An isoleucine on a strand of the target, the chemotaxis protein CheW from Maritalea, lies where two helices of a 92-residue minibinder meet its surface. All structures and outcomes here are computed rather than measured, with each effect resting on a model's assessment of the predicted interface.

Target sequence: MDVDQMQVVCFEVGGQLLSMDVTWVSDVHKLDGLTPVPKAPSIVAGVLNLRGRIVLALNLGQILGGKQGEKAASLMINVQYLNESYGFLVDSVRDVVSLARDQVQPCPHHIDPVLASFARGTVRHEGRLMTILEVDGMIKSMLSQDLMHCA

Starting binder: MKKFEDLSLEEKLKIFDEGYEIFKPSMRFIRKEAKTKKELQAKNIAIRALLIFLKYYLEVLKEDPEFRKEIKKEQIEELEESYEELKKILKQ

That isoleucine is target I54, surrounded by binder I22 and S26 from helix 1 and A49, L50 and F53 from helix 2. The target loop from T35 to P41 meets binder Y56, Y57 and V60, while target N83, E84 and S85 face the earlier turns of helix 2. Mutations are always in the binder, and each mutant is made from and compared with the parent, the best design so far.

## Mutant 1: P25W+S26A+L50S

The P25W+S26A+L50S variant is predicted to lose much of its affinity. In the parent, binder P25 rests against target G52, S26 hydrogen-bonds to the backbone of target I54, and L50 packs against that isoleucine. The mutant cannot be placed reliably, so its contacts are unknown. Tryptophan's bulk, the missing hydroxyl at 26 and the lost hydrophobic surface at 50 are all plausible causes.

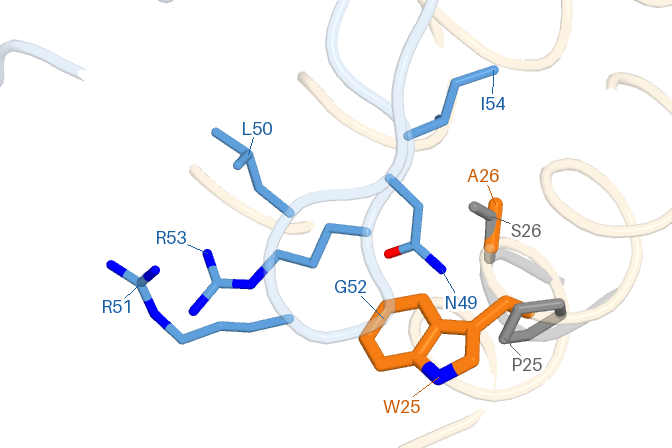
S26A and P25W overlaid on the parent's pose near target G52, R53 and I54, with old side chains gray, new ones orange and target residues blue. Dashes in these pictures mark polar contacts in a single prediction; some don't hold up in repeat predictions, and the text doesn't count them.

## Mutant 2: Q41E+Y57F

The binder bearing Q41E+Y57F is expected to engage the target less tightly than the parent does. Without its hydroxyl, binder residue 57 loses a hydrogen bond to the backbone of target P36 and its contact with V37, keeping only P38. Binder E41 leaves target N83 and merely grazes L82. Either change could be responsible.

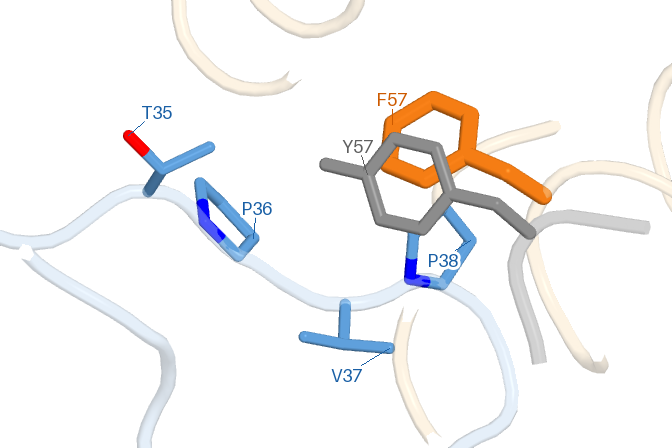
Y57F beside target T35, P36, V37 and P38.

## Mutant 3: I22Y+P25H+Q41N

The thing to know about I22Y+P25H+Q41N is that it greatly weakens the modelled interaction. Binder I22 ordinarily nestles among target V47, L48, N49 and I54, with P25 at target G52 and Q41 at target N83. No dependable pose emerges for the mutant. Two new rings on this face of helix 1 may be more than the space allows.

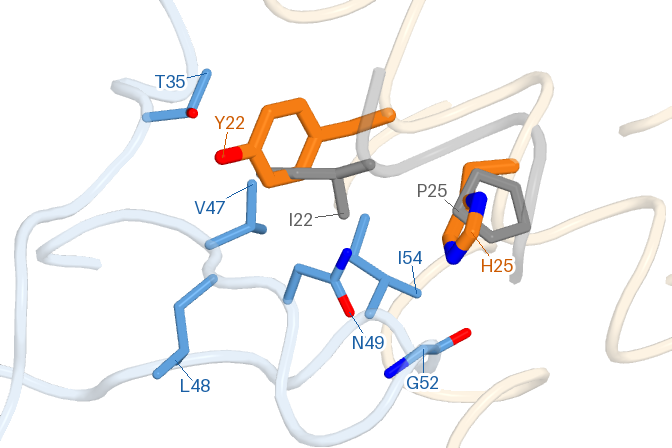
I22Y and P25H near target V47, L48, N49, G52 and I54.

## Mutant 4: N44R+V60I

The short version for N44R+V60I: better predicted binding. On helix 2, binder I60 touches target P38 and K39 just as valine did, and residue 44 has no consistent target partner before or after. Isoleucine adds nonpolar surface, and arginine suits a helix better than asparagine, but the contacts themselves do not explain the gain. Both mutations are carried forward.

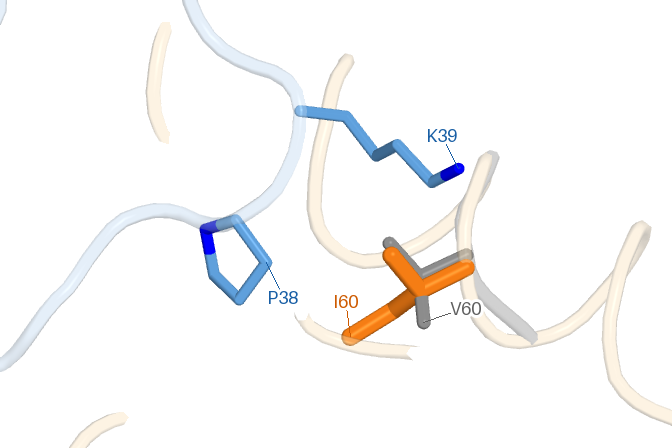
V60I next to target P38 and K39.

## Mutant 5: F53M+Y57H

With F53M+Y57H, the modelled complex weakens sharply. Binder M53 keeps the phenylalanine's contact with target I54 and adds V47. Binder H57, however, only brushes target P36, V37 and P38, without the backbone hydrogen bond, and binder I52 loses target M148. Histidine is probably too short to stand in for tyrosine, though removing the ring at 53 may also matter.

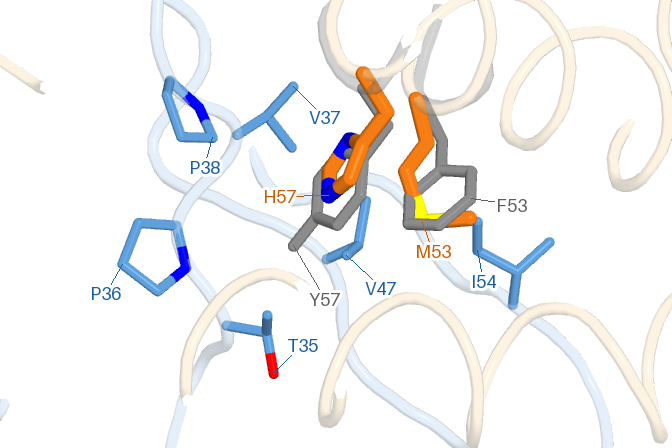
Y57H and F53M with target P36, V37, P38, V47 and I54.

## Mutant 6: S26F+A42W+I45S

For S26F+A42W+I45S, the computed consequence for complex formation is a large loss. Binder F26 spreads over target N49, G52, R53 and I54 but cannot hydrogen-bond to the I54 backbone. Binder W42 packs against target R53, and S45 bonds to the backbone of target S85. Although new hydrogen bonds reach the target's tail, binder E18 loses target T35 and binder I22 loses target V47, suggesting that the phenylalanine displaces helix 1.

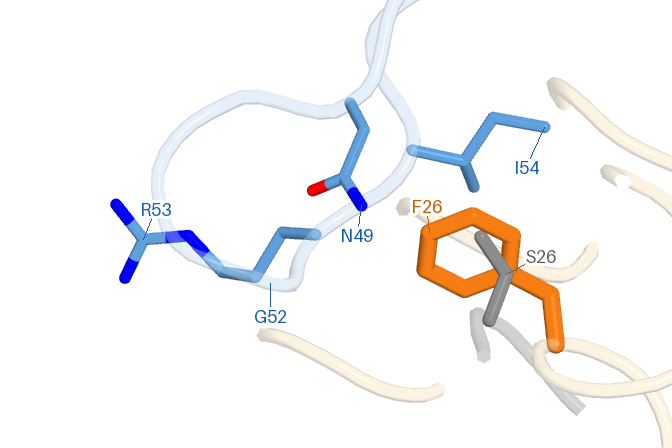
S26F against target N49, G52, R53 and I54.

## Mutant 7: E5A+F29N+A49E

The E5A+F29N+A49E variant suffers a steep drop in predicted affinity. Binder A5 gives up a salt bridge to target K39, and N29 trades packing against target R53 for a hydrogen bond to the G52 backbone. Binder residue 49, formerly against target I54, now pairs with target R53 and bonds to the L56 backbone. Those new bonds may not repay the cost of stripping water from a carboxylate beside a hydrophobic patch.

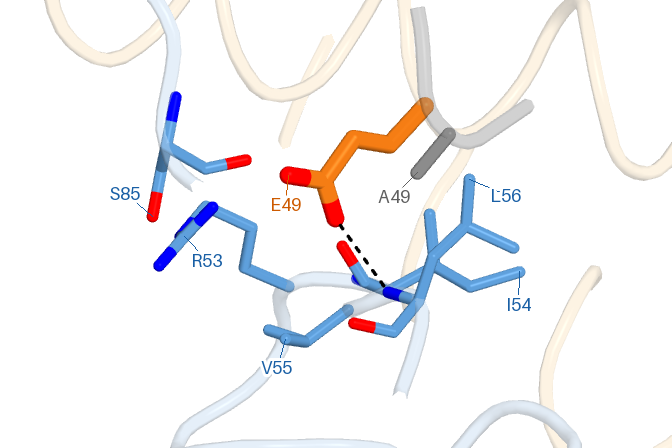
A49E among target R53, I54, V55 and L56.

## Mutant 8: P25E+F53D

The binder bearing P25E+F53D is predicted to hold the target far less tightly than the parent does. In the parent, P25 skims target G52 and F53 covers target I54; the mutant has no trustworthy placement. A short, charged aspartate is probably a poor partner for isoleucine, although its effect cannot be separated from that of P25E.

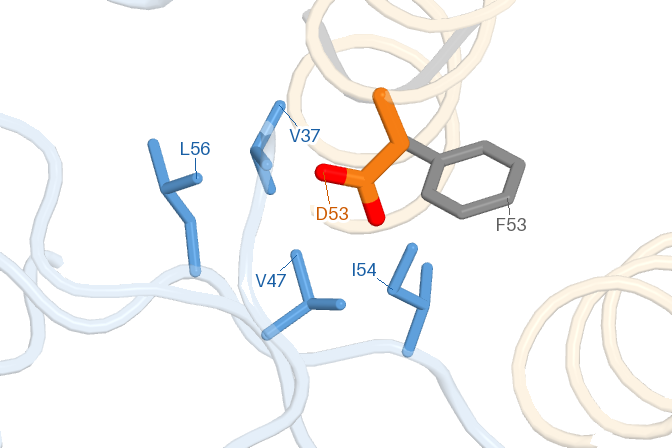
F53D overlaid on the parent's pose, with target V37, V47, I54 and L56.

## Mutant 9: Q41W+I52V+Y57D

The main point about Q41W+I52V+Y57D is that it weakens the predicted interaction. Binder D57 retains none of tyrosine's contacts with target P36, V37 and P38. The smaller V52 keeps target L56 but loses M148, and binder W41 stays on target N83 without glutamine's hydrogen bond to Q80. All three give something up, with position 57 losing the most contact.

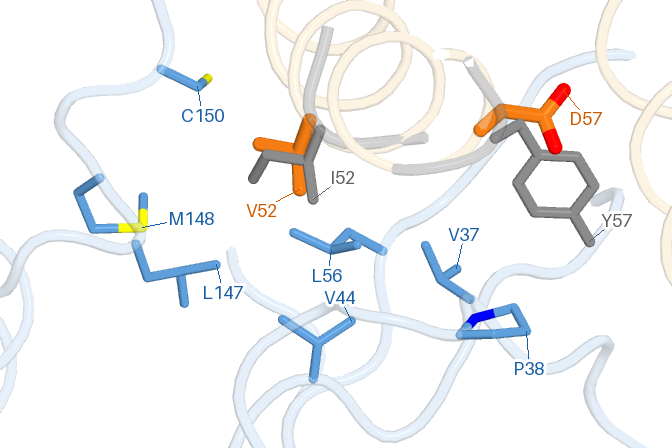
I52V and Y57D with target V37, P38, L56 and M148.

## Mutant 10: F53Y+Y56Q

In brief, F53Y+Y56Q gives much worse predicted binding. Binder Y53 leaves target I54 and only grazes V37, while Q56 keeps target V37, K39 and A40 but loses P41. The hydrogen bonds from binder E18 to target T35 and from binder Y57 to target P36 also vanish. Making these two positions more polar appears to unsettle the fit along the whole loop.

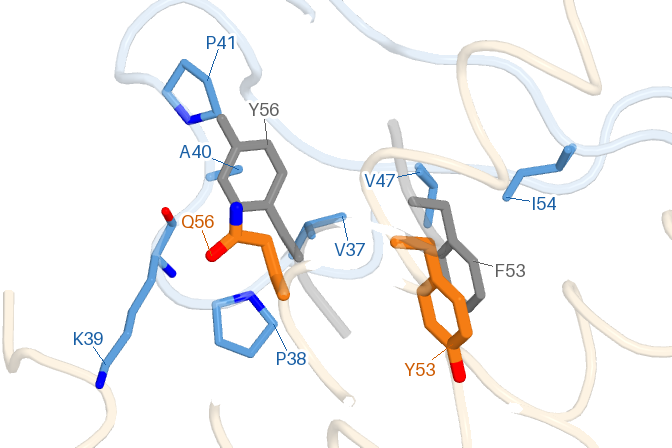
Y56Q and F53Y near target V37 through P41, V47 and I54.

## Mutant 11: R48M+E59Y

Owing to R48M+E59Y, the computed complex weakens greatly. Binder M48 lies against target E84, Y86 and M148 but cannot replace arginine's salt bridge to E84. Binder Y59 settles on target K39, which loses its salt bridge with binder E63, and binder E18 lets go of target T35. The cause could be the loss of a polar partner for target E84, tyrosine's intrusion at the loop, or both.

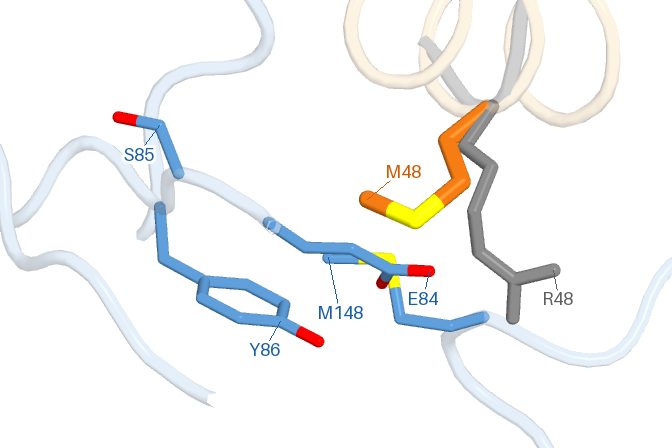
R48M beside target E84, S85, Y86 and M148.

## Mutant 12: Q41T+Y56L

The predicted effect of Q41T+Y56L on complex formation is a heavy loss. The parent's Y56 lies across target V37, K39, A40 and P41, and its Q41 contacts target Q80 and N83. Leucine may be unable to cover the loop as a broad, flat ring does, but the mutant's position is too uncertain to confirm this.

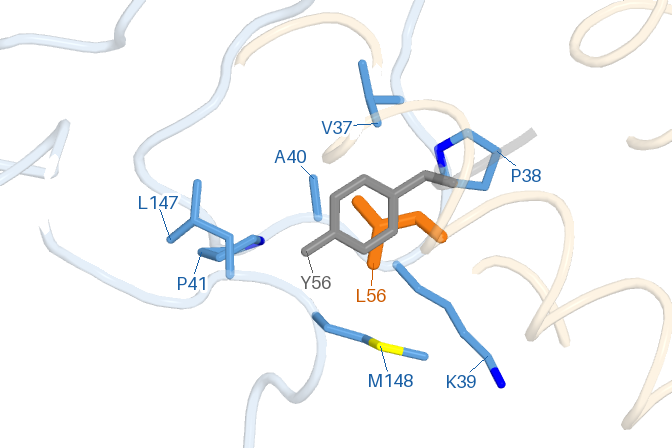
Y56L at target V37, P38, K39, A40 and P41.

## Mutant 13: F4W+P25V+I45S

The F4W+P25V+I45S variant gains predicted affinity. In the binder's opening loop, W4 reaches target K39 as well as P38, and V25 turns a glancing touch on target G52 into packing. Binder S45 replaces isoleucine's packing with hydrogen bonds to target E84 and the S85 backbone, which plausibly suits this polar patch. Binder Y83 also bonds to the backbone of target C150. All three mutations enter the parent, though mutant 6 shows that I45S does not guarantee a gain.

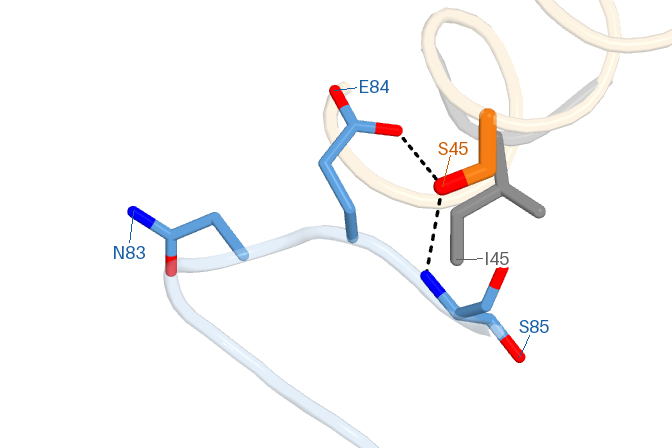
I45S facing target N83, E84 and S85.

## Mutant 14: S26V+S45T

The binder bearing S26V+S45T is modelled as engaging the target much less tightly than the parent. Binder V26 still touches target I54 but has no hydroxyl for its backbone, and binder I22 comes away from target V47, L48 and I54. Binder T45 keeps the bond to target S85 and loses the one to E84. As with S26F, a larger nonpolar residue at 26 may lift helix 1, a cost that a new bond from binder K55 to target D146 does not offset.

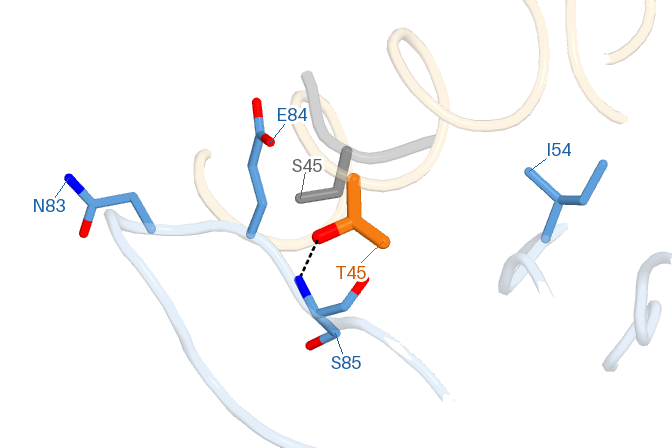
S45T with target I54, N83, E84 and S85.

## Mutant 15: Q41I+L90F

What to remember about Q41I+L90F is that it strengthens the computed interaction. Binder I41 exchanges a hydrogen bond to target N83 for packing across Q80, N83 and E84. Nearby, binder A42 now meets target R53 and binder R44 meets target E84. On helix 4, F90 reaches target C150, where leucine made no steady contact, although binder Y83 loses its bond there. Broader packing seems to outweigh the lost hydrogen bonds, and both mutations are kept.

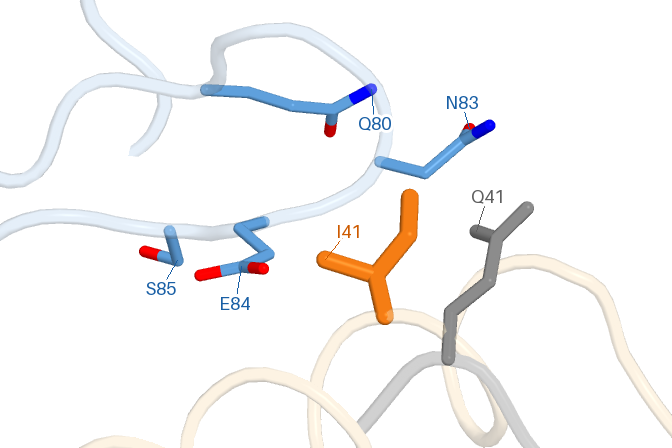
Q41I alongside target Q80, N83, E84 and S85.

## Mutant 16: L50M+Y83K

The short version for L50M+Y83K: about the same predicted binding. Binder M50 packs against target I54 as leucine did, and K83 gives up only tyrosine's faint contact with target C150 and A151. A similar hydrophobic side chain at 50 and a change at the rim appear to be tolerated. Neither mutation is carried forward.

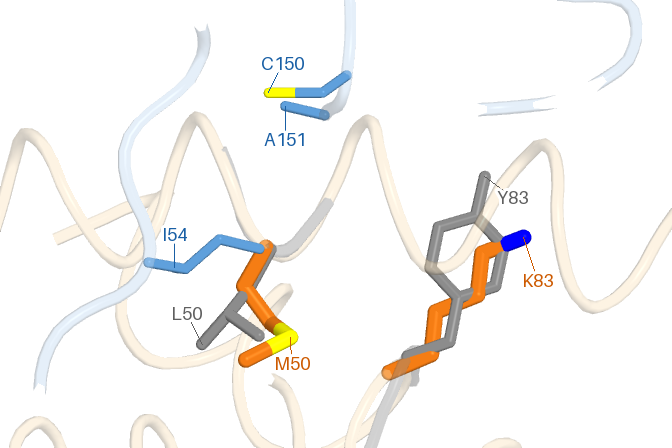
L50M and Y83K with target I54, C150 and A151.

## Mutant 17: R48N+E59L

With R48N+E59L, the modelled complex holds together about as before. Binder N48 replaces the salt bridge to target E84 with a hydrogen bond, and L59 gains contact with target K39. Compare mutant 11: the charge at 48 looks dispensable, so the difference may lie in keeping a polar bond or in avoiding tyrosine at 59. The parent is unchanged.

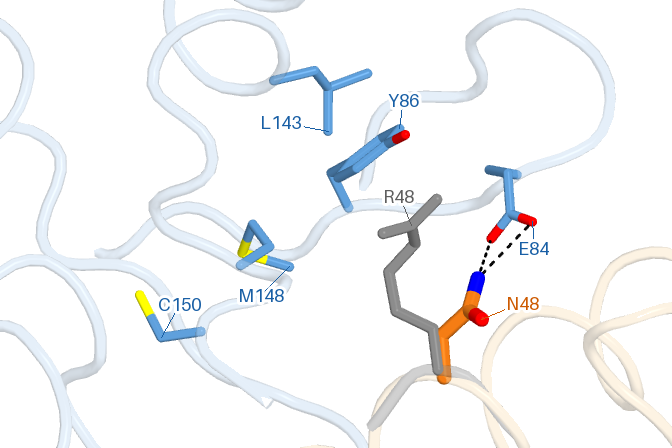
R48N near target E84, Y86 and M148.

## Mutant 18: E5D+I41N+A49V

For E5D+I41N+A49V, the expected result is a loss in binding. Binder D5 preserves the salt bridge to target K39, and V49 touches target I54 and L56 as alanine did. Binder N41 retreats to target N83 alone, while binder A42 and R44 lose their packing and E18 loses its hydrogen bond to target T35. Reduced packing around 41 is a plausible cause, as is crowding by valine at 49.

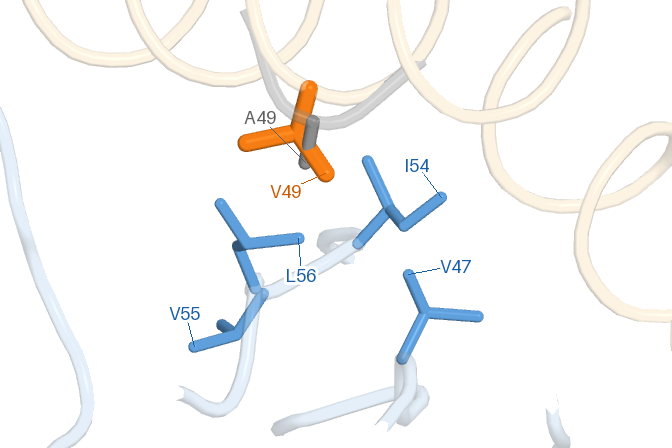
A49V among target V47, I54, V55 and L56.

## The resulting design

The best design overall is mutant 15, which carries F4W+P25V+Q41I+N44R+I45S+V60I+L90F relative to the start. Its interface is modelled with confidence, and it is predicted to bind far better than the starting binder.

Final sequence: MKKWEDLSLEEKLKIFDEGYEIFKVSMRFIRKEAKTKKELIAKRSAIRALLIFLKYYLEILKEDPEFRKEIKKEQIEELEESYEELKKIFKQ

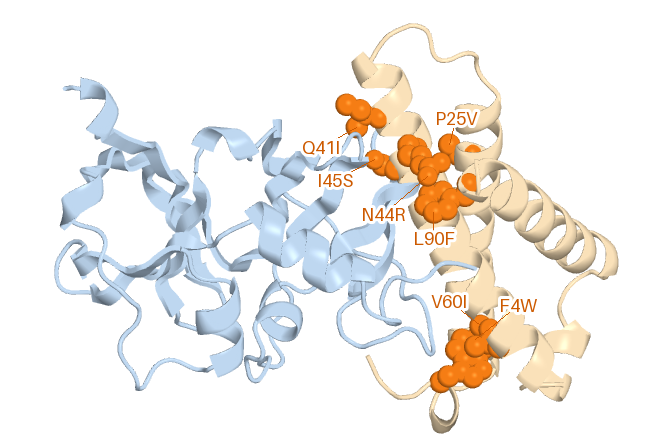
The whole final complex, with the target pale blue, the binder pale orange and side chains that differ from the start as orange spheres.

## What this target wants from a binder

The predictions favor a hydrophobic collar around target I54, made of binder I22, a small A49, leucine or methionine at 50, and F53, with S26 hydrogen-bonding to the target backbone. Along the target loop from P36 to P41 they favor two binder tyrosines: Y56 for broad packing, and Y57 for packing and a backbone hydrogen bond. Every mutant that alters binder 22, 26, 49, 53, 56 or 57 fares worse, although mutations always come in groups, so each position's role is an inference.

The predicted gains come around this core. The favored combination puts binder W4 and I60 at target P38, V25 at target G52 and F90 at target C150. Around target E84, it has binder I41 for packing, S45 for a backbone hydrogen bond, and polar partners at 44 and 48.

The predictions argue against acidic side chains beside target I54, rings at binder 25 or 26, and replacing either loop-facing tyrosine. They also caution against judging a mutation by its new contacts alone, since several mutants add contacts locally while losing the hold of helix 1 elsewhere.